Our starting design was an antibody Fv, modelled against the (S)-ureidoglycine aminohydrolase cupin domain-containing protein of Listeria booriae.

The target sequence was: MSVLKVVKKPIIAKAVQFTGDNSFSINALIALCGSVDVYEECFFFKDGELFVRTLEGEFRVTKGSYVIKGNFNEFWAIKEHIFNETYEIT

The starting Fv was: VH: QVQLQESGAELMKPGASVKLSCKTSGYTFTYYNMEWLKQRPGHGLEWVGEIDPLFGSTKYNEKFKGRATFTADTSSNMAYMQLSSLTTEDSAIYYCARMEGLGDIRPLYWGQGTSVTVSS VL: DIVMTQSPSSLSVSAGEKVTLSCKSSQSLLYEYLGRNFLAWYQQKPGQAPKLLIYGASTRYSGVPDRFTGSGSGTDFTLTISSVQAEDLAVYYCQNTRSATPTFGAGTKLELK

Structure prediction before any mutation:
């Protein structure tokens, strides 16, 4: 198997910064999701840490990370420094 | 200032299709989802659905799925709702409304409403 | 879908009176983790689009007079107008803002004698 050289297609997305377990962050995530029901399907807290559910598993969302909503209504998170290096706020 | 300007009143026959428009100004069109709502006298308000103008992705109330179609034109800041297979039950005022980004506030800015009358 | 039931359907009062409007949901609108109720109230004056009054069951939207008070939790909610004024002639709607398909009550029409 050869190593592929790839370039990521540019996509426009919506994002919310998770600033910790506080009402501002949780309300922003609910708004990103469009309802509490969708938020509860996609996110949960375990031991004081926020997690996002994906088809590949459940991943921790660390304080300061950005939660990204893609154009297929999928969610993921990236750490703040990676967001700053790979996204522009338009 | 945020403004949503809806198209004028429509008089339609059963079985026809109607396309309503919502012209926006005073904000960045792609940053907020647009909702559509139906209001009949005595029946209150019903959510028809919403469009994300950034992606063109849509969600429909099951009651209207298959008959309602939302589109958005980001070059003109216009949202559209097409409703097909009209019946007299579709006679109503239809609003476009901008969703707010706060988790427990849905529509905040509303158009003036478009009256649709379906009669034989 | 969550059914929203408003009562009474209409109410006729004199200026200065206190009124209480009821809104009941078929399922809880409480999000227990935050202790918040996802319920909004709207005022619709004749010939106008609805305007937001209350969100989160009890938080007044900016510019809404203090005479409007939202209360309740879970499935039972009220909108209270402490001293009705002439400009309060309207239909009042409650809205479930918790679910993916938001739903509205049928409204309460407030009339002045």
């Amino acid at each position: 198997m050869s190593v592929l050289k790839v370039v990521k297609k540019p996509i426009i997305a919506k994002a919310v910064q998770f600033t910790g377990d506080n009402s501002f962050s949780i309300n922003a995530l609910i708004a990103l999701c469009g309802s509490v029901d969708v938020y509860e399907e996609c996110f949960f807290f375990k031991d004081g840490e926020l997690f996002v559910r994906t088809l590949e598993g459940e991943f921790r969302v660390t304080k300061g990370s950005y939660v990204i909503k893609g154009n297929f209504n999928e969610f993921w998170a990236i750490k703040e420094h990676i967001f700053n290096e790979t996204y522009e706020i338009t | 200032q945020v403004q949503l300007q809806e198209s004028g009143a429509e008089l339609m026959k059963p079985g026809a299709s109607v396309k309503l428009s919502c012209k926006t100004s005073g904000y960045t069109f792609t940053y907020y989802n647009m909702e559509w709502l139906k209001q009949r006298p005595g029946h209150g308000l019903e959510w028809v659905g919403e469009i994300d103008p950034l992606f063109g992705s849509t969600k429909y109330n099951e009651k209207f799925k298959g008959r309602a179609t939302f589109t958005a034109d980001t070059s003109s800041n216009m949202a559209y709702m097409q409703l097909s297979s009209l019946t007299t039950e579709d006679s109503a005022i239809y609003y476009c409304a901008r969703m707010e980004g706060l988790g427990d506030i849905r529509p905040l800015y509303w158009g003036q409403g478009t009256s649709v009358t379906v009669s034989s | 879908d969550i059914v929203m039931t408003q009562s009474p359907s209409s109410l006729s009062v004199s200026a200065g009176e206190k009124v209480t409007l009821s809104c009941k949901s078929s399922q809880s609108l409480l999000y227990e983790y935050l202790g918040r109720n996802f319920l909004a109230w709207y005022q619709q004056k004749p010939g106008q689009a609805p305007k937001l009054l209350i969100y989160g069951a009890s938080t007044r939207y900016s510019g809404v007079p203090d005479r409007f008070t939202g209360s309740g939790s879970g499935t039972d909610f009220t909108l209270t107008i402490s001293s009705v004024q002439a400009e309060d002639l309207a239909v009042y709607y409650c809205q479930n803002t918790r679910s993916a398909t938001p739903t509205f009550g049928a409204g309460t029409k407030l009339e002045l004698k």

Numbering is sequential along each chain. Antibody residues carry HC for the heavy chain or LC for the light chain, and unprefixed residues belong to the target. All the structures and effects I describe came from computation, not experiment.

The light chain's CDR-L1 lay across a largely helical surface, including Ile26, Val36 and Tyr39, while LC Arg98 in CDR-L3 met the acidic Asp37 and Glu40. The heavy chain's CDR-H2 covered a second patch around Ile12, Ala13 and Lys14. Each mutant was compared with the best design up to that point, which I call the template.

We begin with LC Tyr33Trp and LC Arg36Gly, both in CDR-L1. The tyrosine had hydrogen-bonded to Asp21 and rested against it and Phe45, while the arginine only grazed Asn27. The predicted consequence was far worse binding. No reliable pose emerged, so there were no new contacts to read. A bulkier ring or a loosened loop might have been responsible.

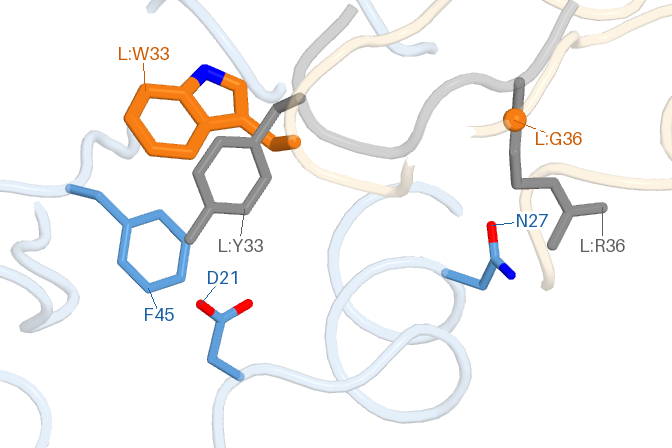
LC Tyr33Trp and LC Arg36Gly near Asp21, Asn27 and Phe45, with old side chains gray, new ones orange and target residues blue. These views use one predicted model apiece and draw its polar contacts as dashes; the text goes by what most predictions agree on, which may be fewer bonds.

Next came HC Thr58Ala, at a CDR-H2 position with no lasting target contact, and LC Phe38Tyr, whose CDR-L1 ring lay on Val36. This mutant was predicted to bind more tightly and became the template. The tyrosine kept Val36 and added a hydrogen bond to Asn27, while the alanine stayed out of contact. That hydroxyl was a plausible contributor, although neither replacement was tested alone.

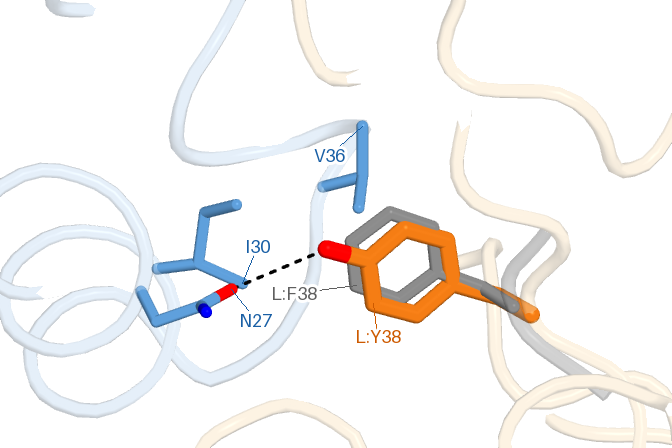
LC Phe38Tyr with Asn27, Ile30 and Val36.

LC Arg98Asn replaced a residue that made backbone hydrogen bonds with Val36 and Asp37, leaned on Val36, and formed salt bridges with Asp37 and Glu40. Incorporating it reduced predicted affinity. Only the Val36 packing survived, and HC Met99 left Gly34, though LC Tyr31 gained a hydrogen bond to Glu40. Losing the backbone pairing along with the charge probably weakened this anchor.

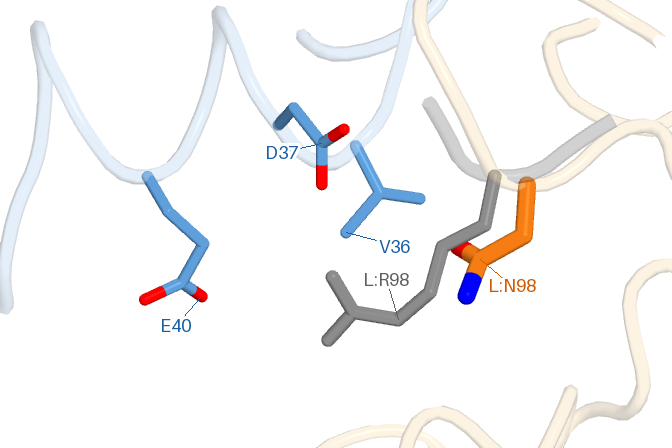
LC Arg98Asn with Val36, Asp37 and Glu40.

In CDR-H2, HC Lys59Arg changed a side chain that just brushed Cys33. Binding was expected to be comparable, so the template stood. The arginine found no steady partner, suggesting that little was at stake in this exchange of positive residues.

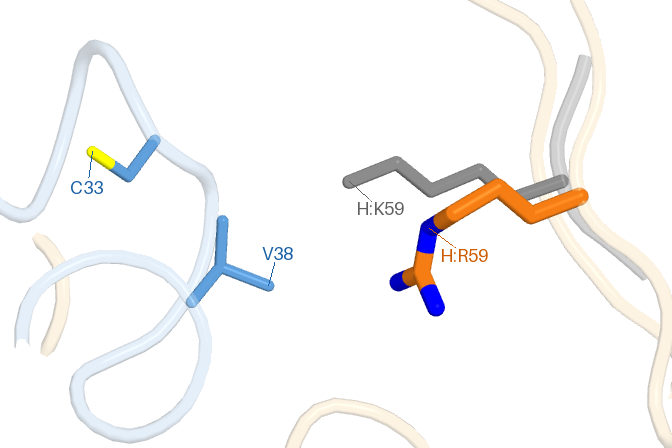
HC Lys59Arg with Cys33 and Val38.

LC Tyr31Leu and LC Tyr38His altered two CDR-L1 rings. The first had covered Ile30, Val36, Tyr39 and Glu40, and the second had contacted Asn27 and Val36. Predicted binding held, without displacing the template. Leucine retained Val36 and Glu40, histidine retained Val36, and HC Met99 lost Gly34. The thinner contacts did not explain the unchanged result.

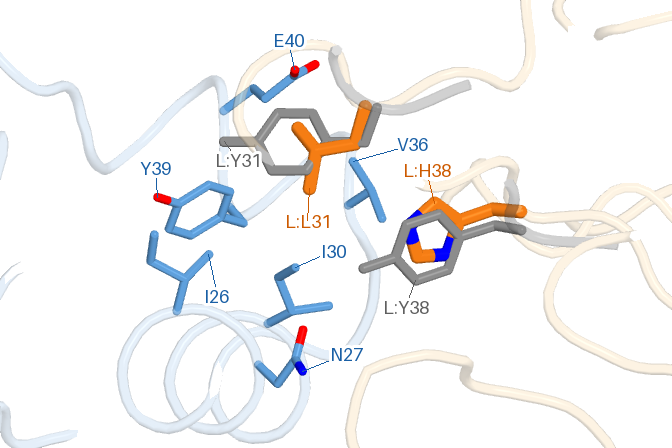
LC Tyr31Leu and LC Tyr38His with Ile26, Asn27, Ile30, Val36, Tyr39 and Glu40.

HC Arg106Gln, in CDR-H3, replaced a hydrogen-bond donor to the backbone of Gly34. The mutant bound with about the same computed tightness and was set aside. Glutamine made no lasting contact, and HC Met99 again came off Gly34, so these contacts apparently contributed little.

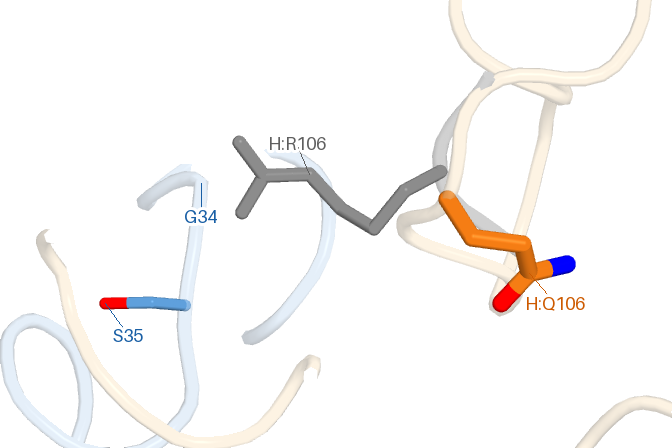
HC Arg106Gln with Gly34 and Ser35.

LC Ala100Leu enlarged a CDR-L3 residue lying at the edge of Ser35, Asp37 and Val38. It lowered predicted affinity. Leucine made only the same glancing contacts, which left the loss unexplained, though its bulk may have fitted poorly beside LC Arg98.

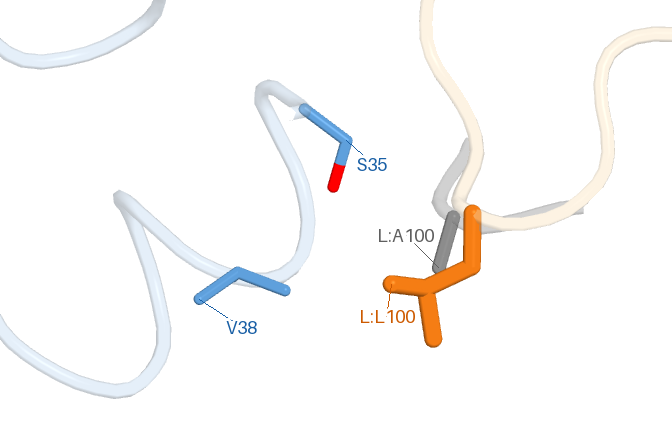
LC Ala100Leu with Ser35 and Val38.

LC Arg98Lys returned to the arginine that held Val36, Asp37 and Glu40. Binding was likely to be comparable, and the template stayed. Lysine preserved the backbone hydrogen bonds and Val36 packing but lost the salt bridges, while LC Tyr31 picked up a hydrogen bond to Glu40. Set beside asparagine, this suggested that backbone pairing mattered more than the salt bridges.

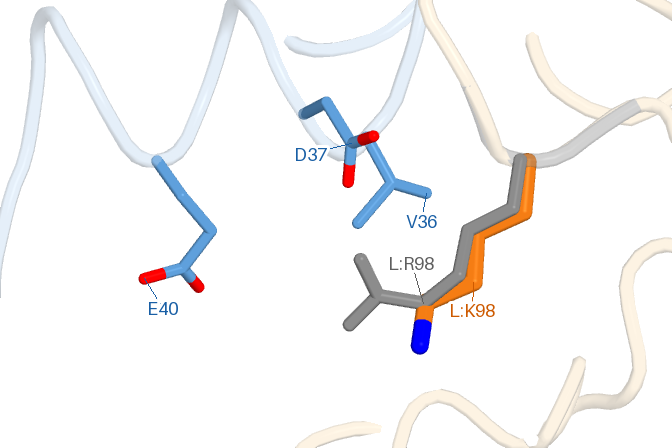
LC Arg98Lys with Val36, Asp37 and Glu40.

HC Tyr31Leu changed a CDR-H1 residue that, in this template, scarcely reached Thr90. Modelled binding was essentially unchanged, and the replacement was not kept. Leucine grazed Lys14 instead, and HC Asp52 gained a salt bridge with Lys69. The position seemed peripheral.

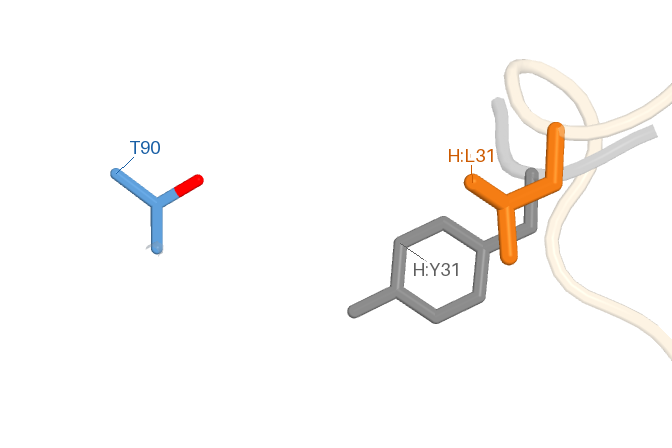
HC Tyr31Leu with Thr90.

LC Tyr31Phe removed just the hydroxyl from the ring over Ile30, Val36, Tyr39 and Glu40. This mutant was predicted to bind more tightly and became the template. Phenylalanine kept those neighbours and also reached Ile26. Without a polar tip to accommodate, the ring probably settled better into this largely hydrophobic patch.

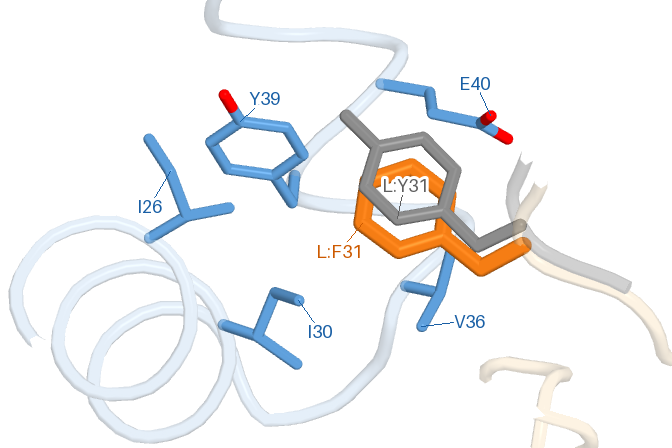
LC Tyr31Phe with Ile26, Ile30, Val36, Tyr39 and Glu40.

HC Asp52Phe came with HC Leu102Val. The CDR-H2 aspartate had formed a salt bridge with Lys14, and the CDR-H3 leucine had lightly touched Ala31. Together they reduced computed affinity. Phenylalanine barely reached Lys14, valine had no steady contact, and HC Leu54 also lost Lys14. Removing the lysine's charge partner was the likelier cause, though it was not isolated.

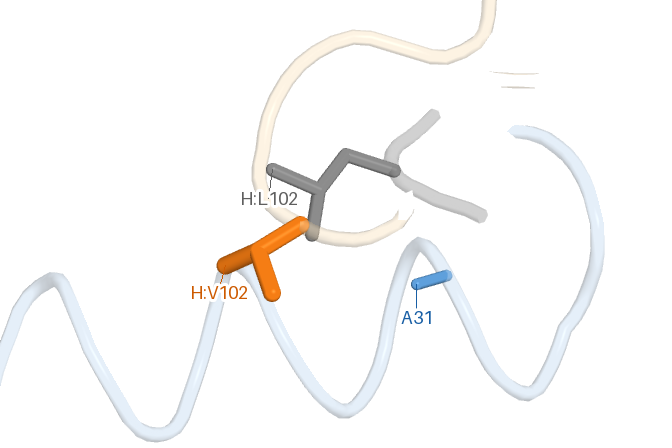
HC Leu102Val with Ala31.

LC Phe31Tyr restored the hydroxyl on the ring that now reached Ile26, and LC Arg98His replaced the partner of Val36, Asp37 and Glu40. Binding was expected to be poorer. The tyrosine lost Ile26, and histidine kept the backbone pairing but traded the salt bridges for a hydrogen bond to Asp37. Elsewhere, HC Phe55 lost Ile12, while hydrogen bonds appeared to Thr90, Lys14 and Asn27. Undoing the previous gain could have been enough, so histidine's own effect remained uncertain.

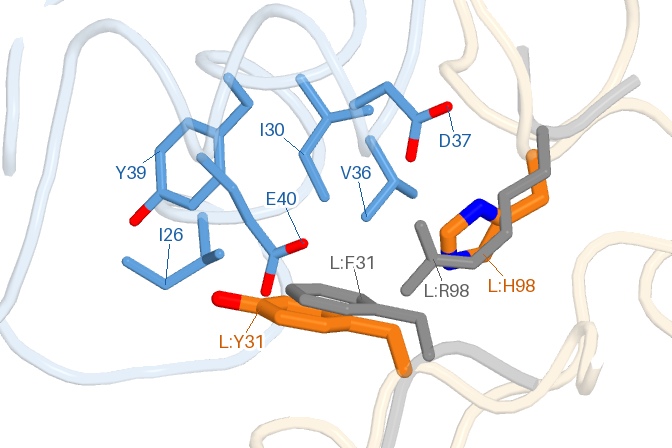
LC Phe31Tyr and LC Arg98His with Ile26, Ile30, Val36, Asp37, Tyr39 and Glu40.

LC Tyr33Arg and LC Leu34Phe changed neighbours in CDR-L1, the first contacting Asp21 and Phe45, the second Ser23 and Ile26. Predicted binding held, and the template remained. Arginine formed a salt bridge with Asp21 and stayed against Phe45, while phenylalanine added Asn27 to the leucine's contacts. Either both were tolerated or their effects cancelled.

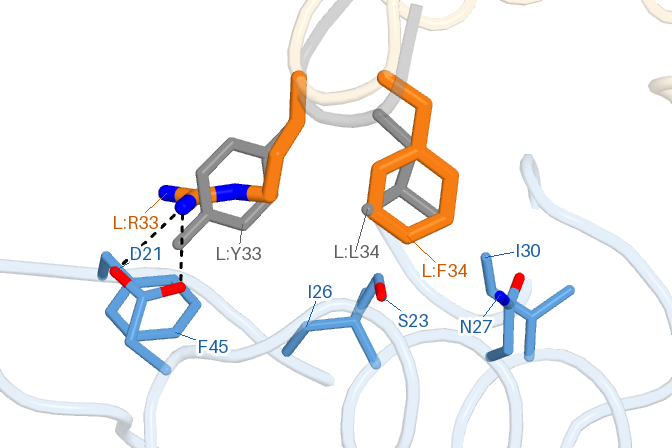
LC Tyr33Arg and LC Leu34Phe with Asp21, Ser23, Ile26, Asn27, Ile30 and Phe45.

HC Phe55Tyr added a hydroxyl to the CDR-H2 ring over Ile12, Ala13, Lys14, Gly70 and Asn71. LC Tyr38Phe removed one from a ring that by now contacted only Val36. The mutant's modelled binding was about as tight, and it was not adopted. HC Tyr55 exchanged Ile12 for Lys69 and hydrogen-bonded to the backbones of Lys14 and Lys69, while LC Phe38 kept Val36. HC Asp52 also gained Lys69, and HC Leu54 gained Ala13. The new polar bonds may merely have repaid the cost of shedding water.

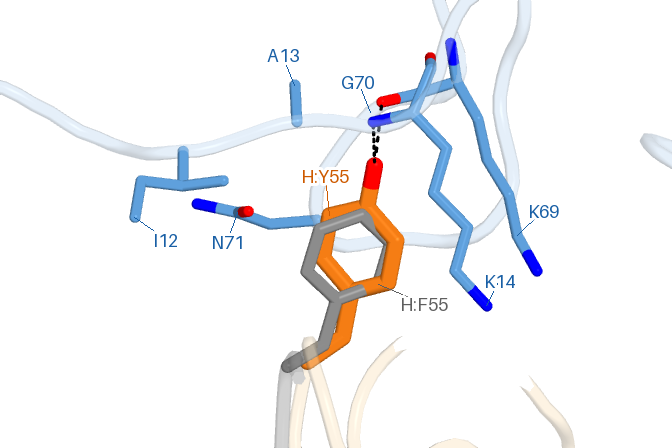
HC Phe55Tyr with Ile12, Ala13, Lys14, Lys69, Gly70 and Asn71.

HC Phe55Leu replaced that same CDR-H2 ring, alongside LC Tyr33Arg at the site facing Asp21 and Phe45. Incorporating both boosted predicted affinity, giving a new template. Leucine kept Ile12, Ala13 and Lys14, giving up Gly70 and Asn71 for Lys69. Arginine made a salt bridge with Asp21 and lay along Ile26 and Phe45. HC Lys59 gained a hydrogen bond to the Cys33 backbone but approached the like-charged Lys69. A better leucine fit and the new charge pair could each have helped, since the arginine's earlier neutral showing involved a different accompanying replacement.

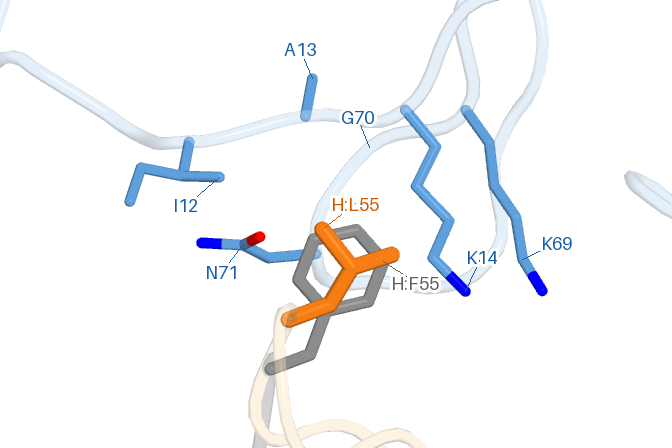
HC Phe55Leu with Ile12, Ala13, Lys14, Lys69, Gly70 and Asn71.

LC Tyr38Ala removed the ring on Val36, and LC Arg98Lys altered the residue holding Val36, Asp37 and Glu40. Binding was likely to be poorer. Alanine lost touch with the target, whereas lysine this time kept all the arginine's contacts, salt bridges included. Since lysine alone had been neutral earlier, the missing ring was the stronger suspect.

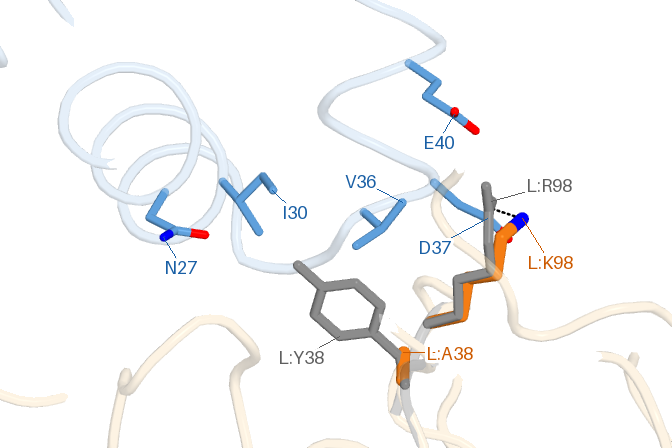
LC Tyr38Ala and LC Arg98Lys with Asn27, Ile30, Val36, Asp37 and Glu40.

HC Asn33Trp enlarged a CDR-H1 residue that grazed Lys14, while LC Leu34Ile reshaped the side chain on Ser23 and Ile26. Predicted binding worsened greatly. Tryptophan just brushed Lys69, isoleucine kept the leucine's partners, and HC Lys59 no longer sat near Lys69. These contacts did not account for so large a drop, though tryptophan's bulk or isoleucine's branching might have disturbed a loop.

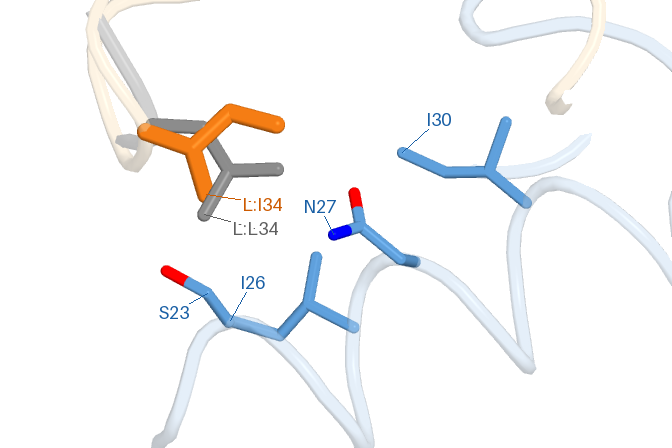
LC Leu34Ile with Ser23, Ile26, Asn27 and Ile30.

HC Leu54Gln put a polar group where leucine had rested on Ile12 and Lys14, and LC Tyr38Ala again removed the ring on Val36. The mutant was predicted to bind more loosely. Glutamine kept both neighbours, but alanine made no steady contact. LC Arg98 added packing against Asp37, and HC Lys59 lost its closeness to Lys69. The ring's absence was again a plausible cause, although glutamine may have shared the blame.

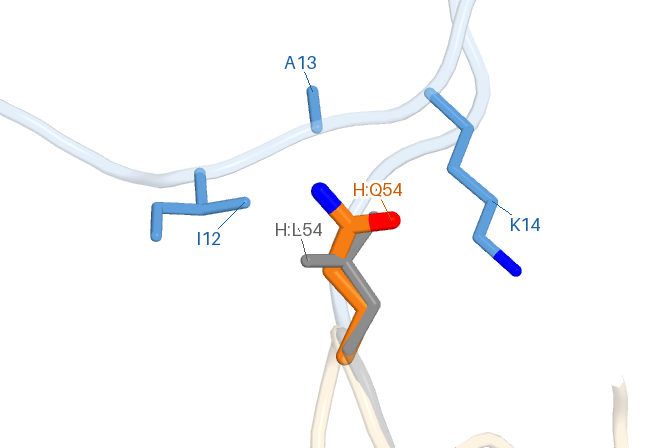
HC Leu54Gln with Ile12, Ala13 and Lys14.

The best design therefore carried HC Phe55Leu, HC Thr58Ala, LC Tyr31Phe, LC Tyr33Arg and LC Phe38Tyr. Its predicted binding was far better than at the start, with moderate confidence in the modelled interface.

Its sequence was: VH: QVQLQESGAELMKPGASVKLSCKTSGYTFTYYNMEWLKQRPGHGLEWVGEIDPLLGSAKYNEKFKGRATFTADTSSNMAYMQLSSLTTEDSAIYYCARMEGLGDIRPLYWGQGTSVTVSS VL: DIVMTQSPSSLSVSAGEKVTLSCKSSQSLLFERLGRNYLAWYQQKPGQAPKLLIYGASTRYSGVPDRFTGSGSGTDFTLTISSVQAEDLAVYYCQNTRSATPTFGAGTKLELK

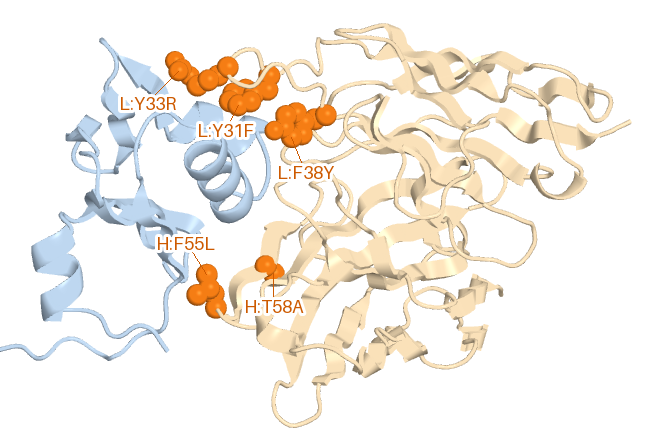
The final complex, with the target pale blue, the antibody pale orange and side chains that differ from the start as orange spheres.

So what did this target want? On the helical face, the predictions favored phenylalanine at LC 31 against Ile26, Ile30, Val36 and Tyr39, and a ring at LC 38 over Val36. They favored arginine or lysine at LC 98, keeping backbone pairing with Val36 and Asp37 beside the acidic patch. The best design also placed arginine at LC 33, between Asp21 and Phe45, and retained leucine at LC 34. On the other patch, the predictions favored aspartate at HC 52 facing Lys14, with leucines at HC 54 and HC 55 over Ile12.

They argued against asparagine at LC 98 and leucine at LC 100. On the weaker evidence of paired replacements, they also discouraged alanine at LC 38, loss of the HC 52 charge, and the combinations that put tryptophan at position 33 of either chain. Extra hydrogen bonds alone were no guarantee of better predicted binding.